Engineer: The site is largely helical and mixes leucines and aromatic rings with charged side chains. How does a nanobody cover the greasy parts while accommodating the charges? The target is the ubiquinone/menaquinone biosynthesis C-methylase UbiE from Crossiella, possibly just one domain of it.

Target sequence: MSSPTRQRLDSWLLGLDVKRYYSEMADRIAGLPDGPILEIPAGNGPLFKQAAGYRDRGPWIFADLSWHLLKQLAAKVEAVGAKRHLIIRADACALPIVDGTMAGAVSMFGIHCFHDKSAVFGELRRVVSEEGQIAVSTLTTDGHKLSQYYHQMSQKDGTFAPDNSWAEISTAARGQGLELHGTTGLGSARVFTARPKIHS

Starting nanobody: QVQLVESGGGLVQAGDSLRLSCAASGRIPSSYILGWFRQAPGKERERVASIFWSSDITDYADSVKGRFTISRDNAKRTLYLQMNTLKPEDTAVYYCAAMRLFFEDYWGQGTQVTVSS

Predicted complex (target, then binder):
């Protein structure tokens, strides 16, 4: 969790109440079905110290392409005494996870970094069970002027992928057999639950 | 990956001016926000001013508005803080920082500014 000074900067840039964002994600994580949960990209685990739901759930698979961020995550997981977990370096477009074996998945502020959003949503749909749920948050280009500028500069840096409007992201998810539920707009962010389509 | 070194601190009298510099080594991506922070003894570190690396968008703490000016020279990879009309309450260690959402911040080691009455 960022410091109070850092939280003000994040709120200013994202146009959202950062505490509200973490609460919305924590609620969706707490609502995932019992069983194994995947987080991708796991990054450095920004909510992990303050999300009791992480501590009380499991087993976890935490996945990211960045070994540097995963090392930071590992330290946080140890500090809070999380339930059984596995930390892997993996490509979200080709997860080393068997079909239908995850009870749920979490993607926090990651979708906007993937060029092939359809492939990522396809993998998330593939690995969760038919009764599974996916808790998602993403930055979009649908925020205020300052957040759009920051988004554009992050795309120029290569850290954000193109095609990050809410329409583009939601279309990619639905195109992979997911239904979106409980979508909440928080400034430039969108938070939602995705579920496999019934009768797929 | 970004190293930051502050300079320009010192002991001055109330009402004086000082200019702090922060030299950055390494590449600074366009999404970075650079800033000056300060920490007085026994207090938490607070933001003084910030500026986007790739534009003139700035933000200032209320306590320094009108007295301090943040600026940058991209060619020299240098961040500046012009501090005018200094007050004893400005006494602190001043830190340069490079920040980006969802990534670790980079910090300098700090430079002491002491303003005597």

Analyst: Every structure and every effect on binding here is computed, not measured. Numbering runs sequentially along each chain, without an antibody scheme. Each variant is compared with the parent, the best design so far.

Engineer: The binder's S31, in CDR1, lies against target M153 and S154 and hydrogen-bonds to D157 through side chain and backbone. How does S31R alter recognition?

Analyst: Predicted recognition worsens sharply, and no reliable bound structure emerges. Arginine could pair with aspartate, but is probably too long for this spot.

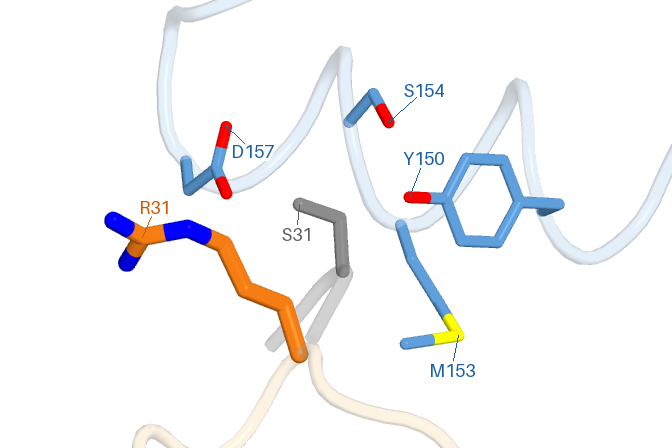
S31R beside target Y150, M153, S154 and D157, with the old side chain gray, the new one orange and target residues blue. Dashes in these pictures mark polar contacts in a single prediction; the text goes by what most predictions agree on, which may be fewer bonds.

Engineer: Binder I33, also in CDR1, rests on target L13. Which way does affinity move with I33M?

Analyst: Downward, by prediction. The complex is too uncertain to read contacts from. Flexible methionine may fit against the leucine less neatly than branched isoleucine.

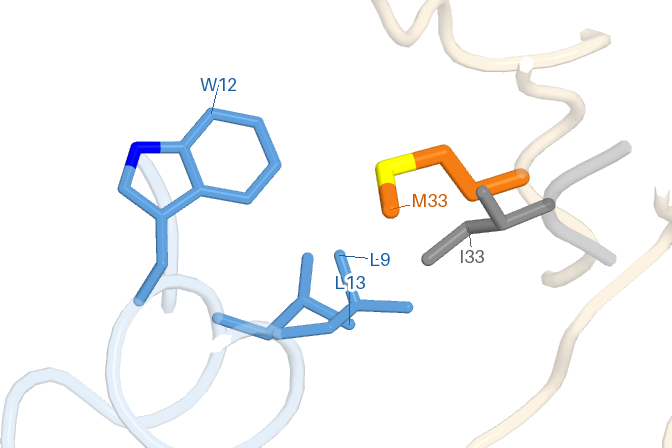
I33M with target L9, W12 and L13.

Engineer: In CDR2, binder S54 hydrogen-bonds to target Y149 through side chain and backbone. Is the S54N variant a weaker or stronger partner?

Analyst: Weaker, the model suggests. Only the backbone bond survives, so asparagine seems to give up serine's side-chain bond without offering anything in return.

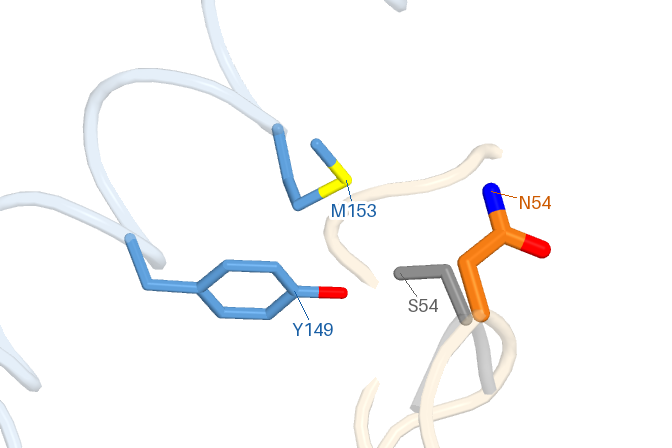
S54N with target Y149 and M153.

Engineer: Binder F52 sits among target W12, L13, L146, Y149 and Y150. What do F52W and S54L, at that Y149 contact, do to recognition?

Analyst: It is expected to worsen, and the binder finds no convincing placement. Tryptophan may crowd the hydrophobic patch, and leucine lacks serine's hydroxyl, but their effects can't be separated.

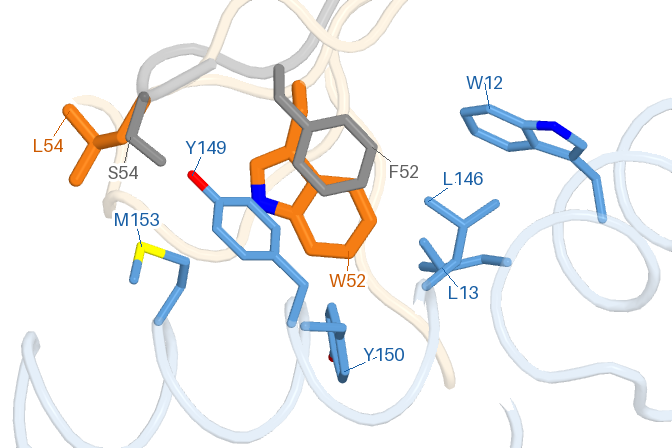
F52W and S54L with target W12, L13, L146, Y149, Y150 and M153.

Engineer: Binder S30 hydrogen-bonds to target D157 and to the backbone of M153. Where does S30F take affinity?

Analyst: Upward in the prediction, and this becomes the parent. F30 lies against M153, K156 and D157 and keeps its backbone bond to D157. Covering methionine and the hydrocarbon stem of lysine is probably worth more than serine's side-chain bonds.

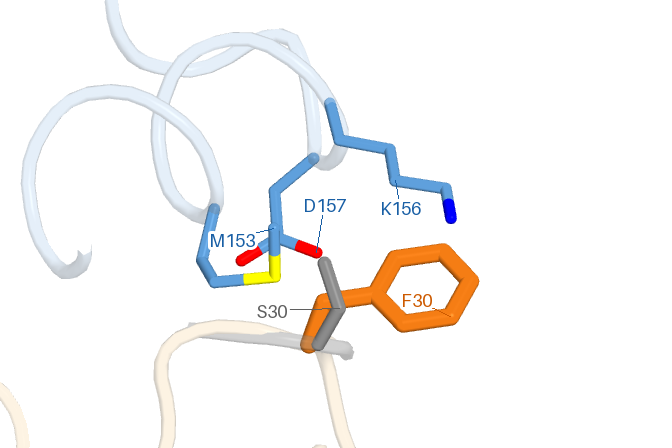
S30F with target M153, K156 and D157.

Engineer: Binder D59, in CDR2, touches target W12. Does D59E make a weaker or stronger partner?

Analyst: Apparently neither, as modelled, so D59 stays. Glutamate touches the same tryptophan, and its extra length seems to add nothing.

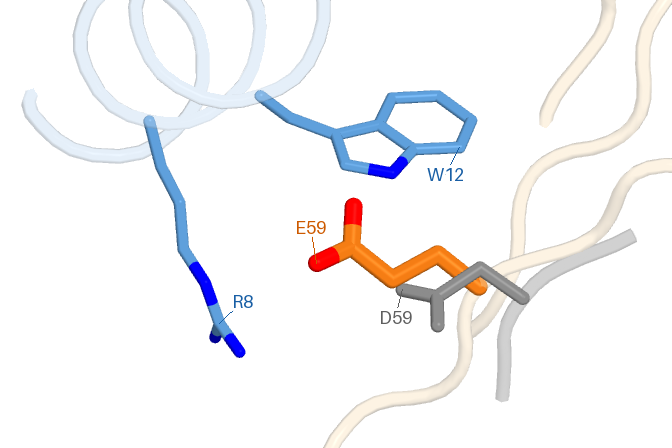
D59E with target R8 and W12.

Engineer: Binder F52 now contacts target W12, L13, L146 and Y149, while F102 in CDR3 contacts L14, F109 and L139. How does recognition respond to F52S with F102I?

Analyst: It is predicted to worsen greatly, with no dependable docking. Removing both rings probably leaves hydrophobic surface poorly covered, though either swap could be the main cause.

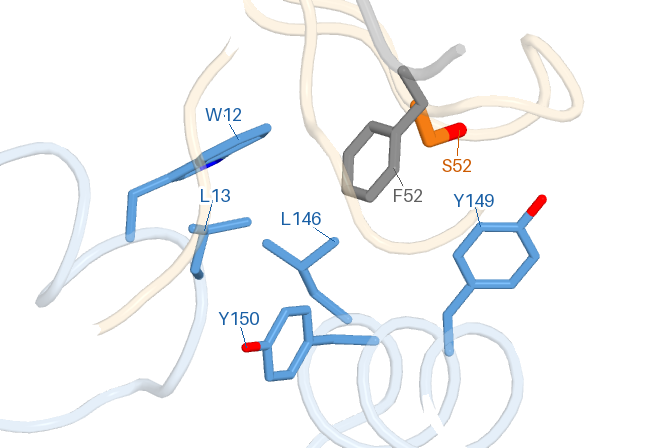
F52S with target W12, L13, L146, Y149 and Y150.

Engineer: Binder S31 bonds to target D157 and now touches Y150 as well as M153 and S154. Binder S55 leans on Y149. Which way does affinity go with S31N and S55P?

Analyst: Steeply downward, by computation, leaving no trustworthy structure. Asparagine may be too large at 31, or proline may distort CDR2.

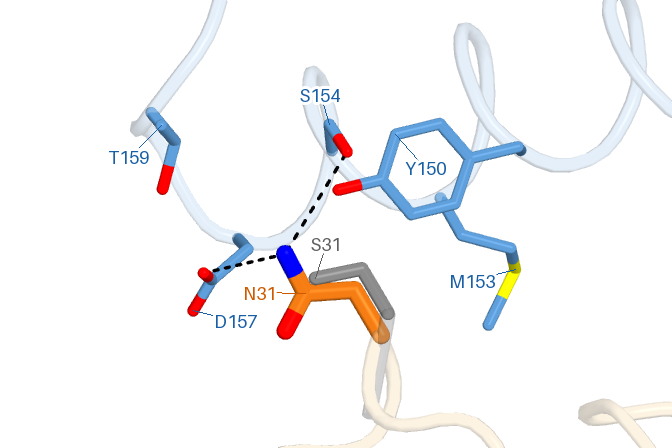
S31N with target Y150, M153, S154, D157 and T159.

Engineer: Binder P29 touches target D157, and S54 still bonds to Y149. Is a variant with P29L and S54Y weaker or stronger?

Analyst: Stronger, the prediction says, and both swaps carry forward. L29 still touches D157, Y54 only grazes Y149, and F30 stops resting against D157. These contacts don't explain the gain, and neither swap can claim it alone. They do suggest that the hydrogen bonds at 54 are dispensable.

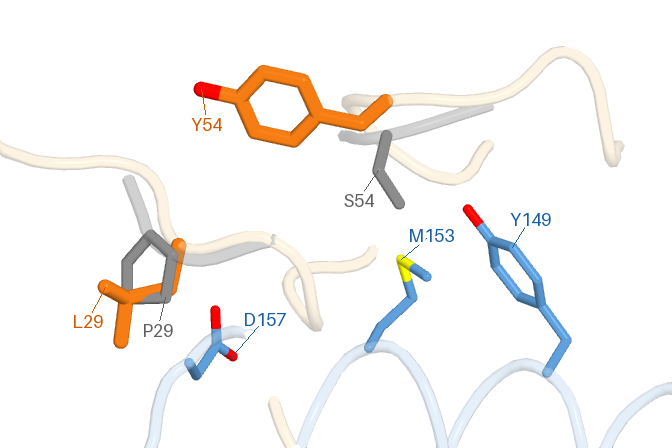
S54Y and P29L with target Y149, M153 and D157.

Engineer: With binder L29 against target D157, how does L29Y alter recognition?

Analyst: Predicted recognition is essentially unchanged, so leucine stays. Tyrosine makes the same contact, suggesting room for different large side chains here.

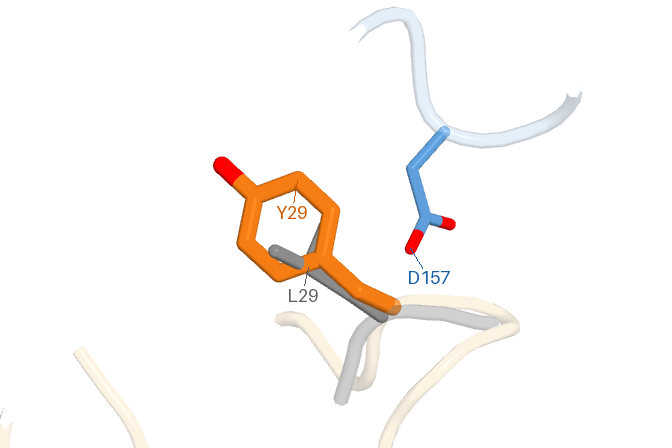
L29Y with target D157.

Engineer: Binder S55 now only brushes target Y149. Where does affinity move with S55A?

Analyst: Nowhere much, in the model, and the parent keeps serine. Alanine settles against Y149, but that small contact apparently counts for little.

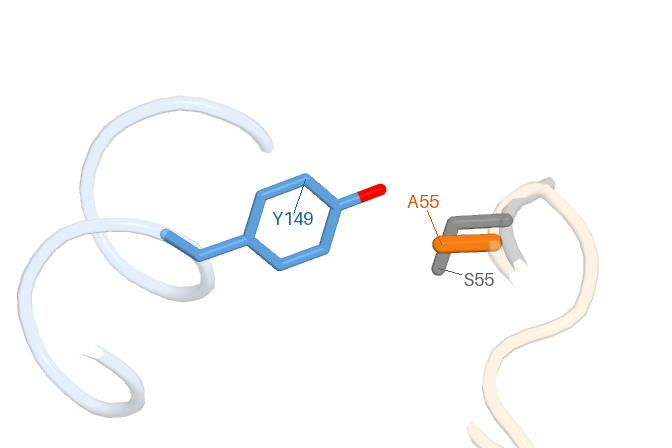
S55A with target Y149.

Engineer: Binder F30 covers target M153 and K156, with its backbone bonded to D157. Is F30V a weaker or stronger partner?

Analyst: Weaker, it appears from the prediction. Valine touches all three residues, but the backbone bond goes, and binder S31 loses contact with target Y150. Being hydrophobic seems insufficient here without the ring's breadth.

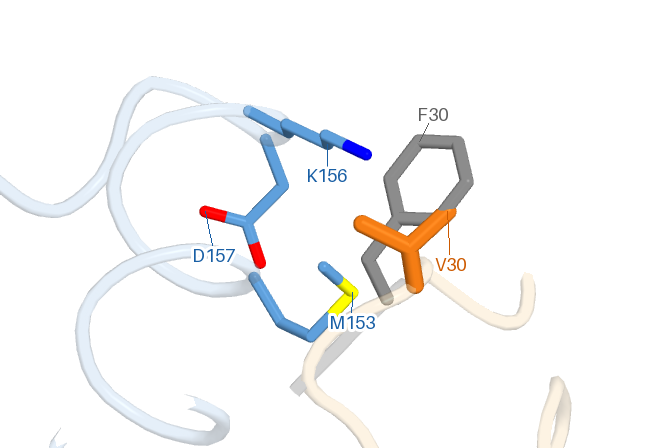
F30V with target M153, K156 and D157.

Engineer: Binder S50, in CDR2, just skims target W12. What does S50V do to recognition?

Analyst: Modelled recognition improves, making this the parent. Valine sits properly against W12, probably giving the indole ring a better nonpolar neighbour than serine does.

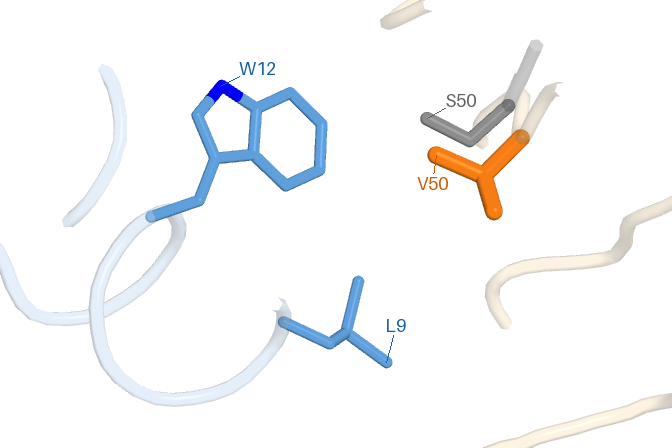
S50V with target L9 and W12.

Engineer: Take that binder V50, on target W12, and S31, bonded to D157 beside Y150, M153 and S154. Which direction does affinity take with S31Y and V50L?

Analyst: Far downward, as predicted, with no credible bound arrangement. Both swaps add bulk. Crowding at 31 would fit the arginine result, but leucine's own effect remains unknown.

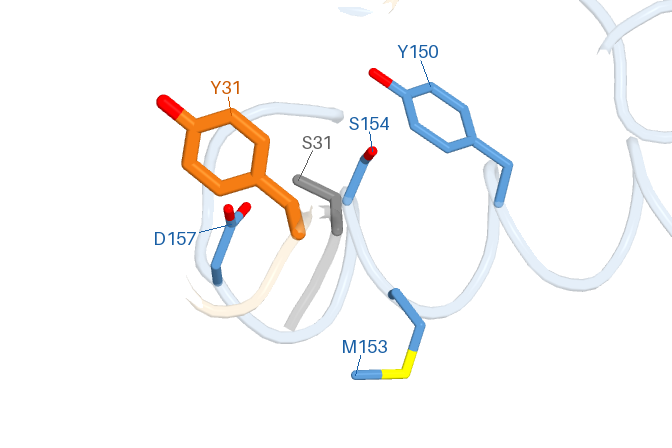
S31Y with target Y150, M153, S154 and D157.

Engineer: Binder F30 lies on target M153 and K156 and bonds to D157, and D105 in CDR3 forms a salt bridge with R6. Does F30S with D105S give a weaker or stronger partner?

Analyst: A much weaker one, by prediction. S30 touches M153 and bonds to the backbone of M153 and D157, while S105 hardly reaches R6. Binder R45 also loses its backbone bond to target T5. Binder S55 gains a bond to Y149, and L101 and F102 pick up L9 and L14 respectively, but these apparently can't offset losing the ring and the charge pair together.

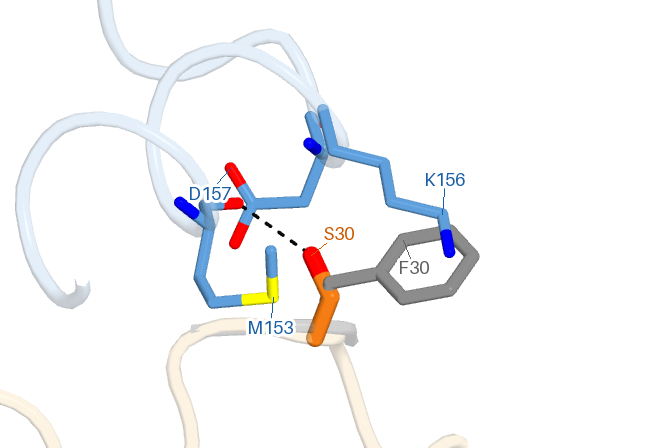
F30S with target M153, K156 and D157.

Engineer: Binder L101 nestles among target D10, L13, L14 and Y150, with a backbone bond to Y150. How is recognition altered by L101H plus S31T, at the serine that bonds to D157?

Analyst: It worsens severely in the prediction, and no reliable complex forms. Polar histidine may suit those leucines poorly, and threonine's extra methyl may crowd position 31. Either could be responsible.

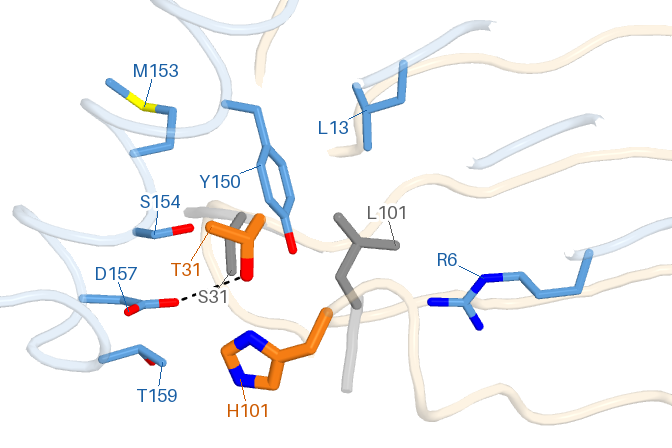
L101H and S31T with target R6, L13, Y150, M153, S154, D157 and T159.

Engineer: In this parent, binder S31 still touches target Y150, M153 and S154 and bonds to D157. Where does S31R alone move affinity now?

Analyst: Sharply downward, by computation. Arginine does form a salt bridge with D157 and touches Y150 and T159, and binder F103 gains a backbone bond to R6. But binder L29 leaves D157, F30 loses its backbone bond there, and I57 leaves L146. The long side chain seems to win its charge pair by dislodging other contacts.

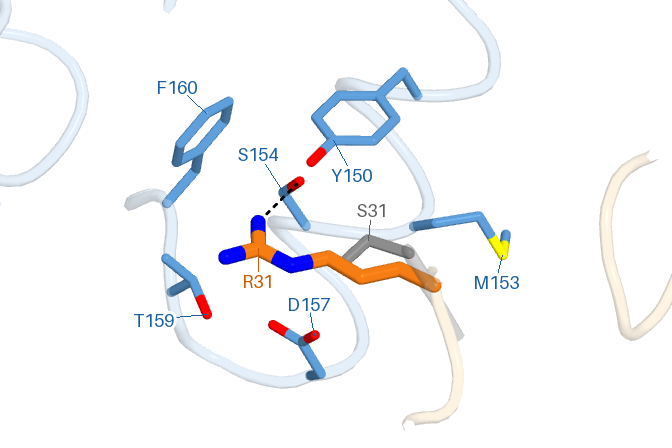
S31R with target Y150, M153, S154, D157, T159 and F160.

Engineer: And F30S alone, replacing the binder's ring on target M153 and K156: weaker or stronger?

Analyst: Predicted to be weaker. Serine touches M153 and bonds to the backbone of M153 and D157, but leaves K156 uncovered, and binder S31 slips off M153. That supports the value of the ring. The drop is smaller than with D105S added to the same parent, so the salt bridge to R6 probably matters too.

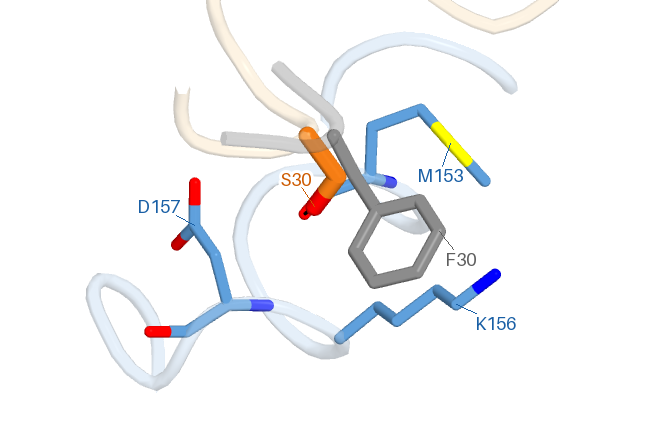
F30S with target M153, K156 and D157.

Engineer: Which design comes out best overall?

Analyst: The one carrying P29L, S30F, S50V and S54Y. It is predicted to bind far better than the start, though confidence in its modelled interface is only moderate.

Final nanobody: QVQLVESGGGLVQAGDSLRLSCAASGRILFSYILGWFRQAPGKERERVAVIFWYSDITDYADSVKGRFTISRDNAKRTLYLQMNTLKPEDTAVYYCAAMRLFFEDYWGQGTQVTVSS

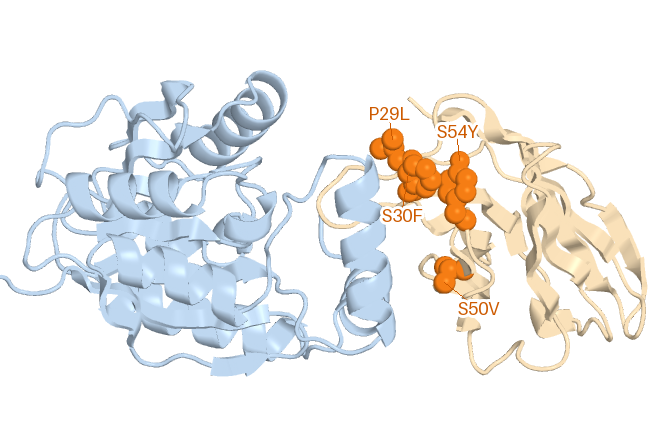
The whole final complex, with the target pale blue, the binder pale orange and side chains that differ from the start shown as orange spheres.

Engineer: So what does this target want from a binder?

Analyst: The predictions favor nonpolar cover around a few well-placed polar contacts. In CDR1, they favor a broad ring at 30 over target M153 and K156, serine at 31 bonded to D157, and isoleucine at 33 against L13. In CDR2, valine at 50 suits W12, and F52 spans L13, L146, Y149 and Y150. In CDR3, L101 and F102 cover further hydrophobic surface, while an acidic residue at 105 pairs with target R6. The case for keeping F52, L101 and F102 rests on their contacts and on paired swaps only.

L29 and Y54 help as a pair, and positions 29, 55 and 59 tolerate the single swaps tried. The predictions argue against shrinking F30, putting methionine at 33 or asparagine at 54, and removing the charge at 105. Above all, they favor keeping 31 small: every variant that enlarges it fares far worse, even when it gains a salt bridge.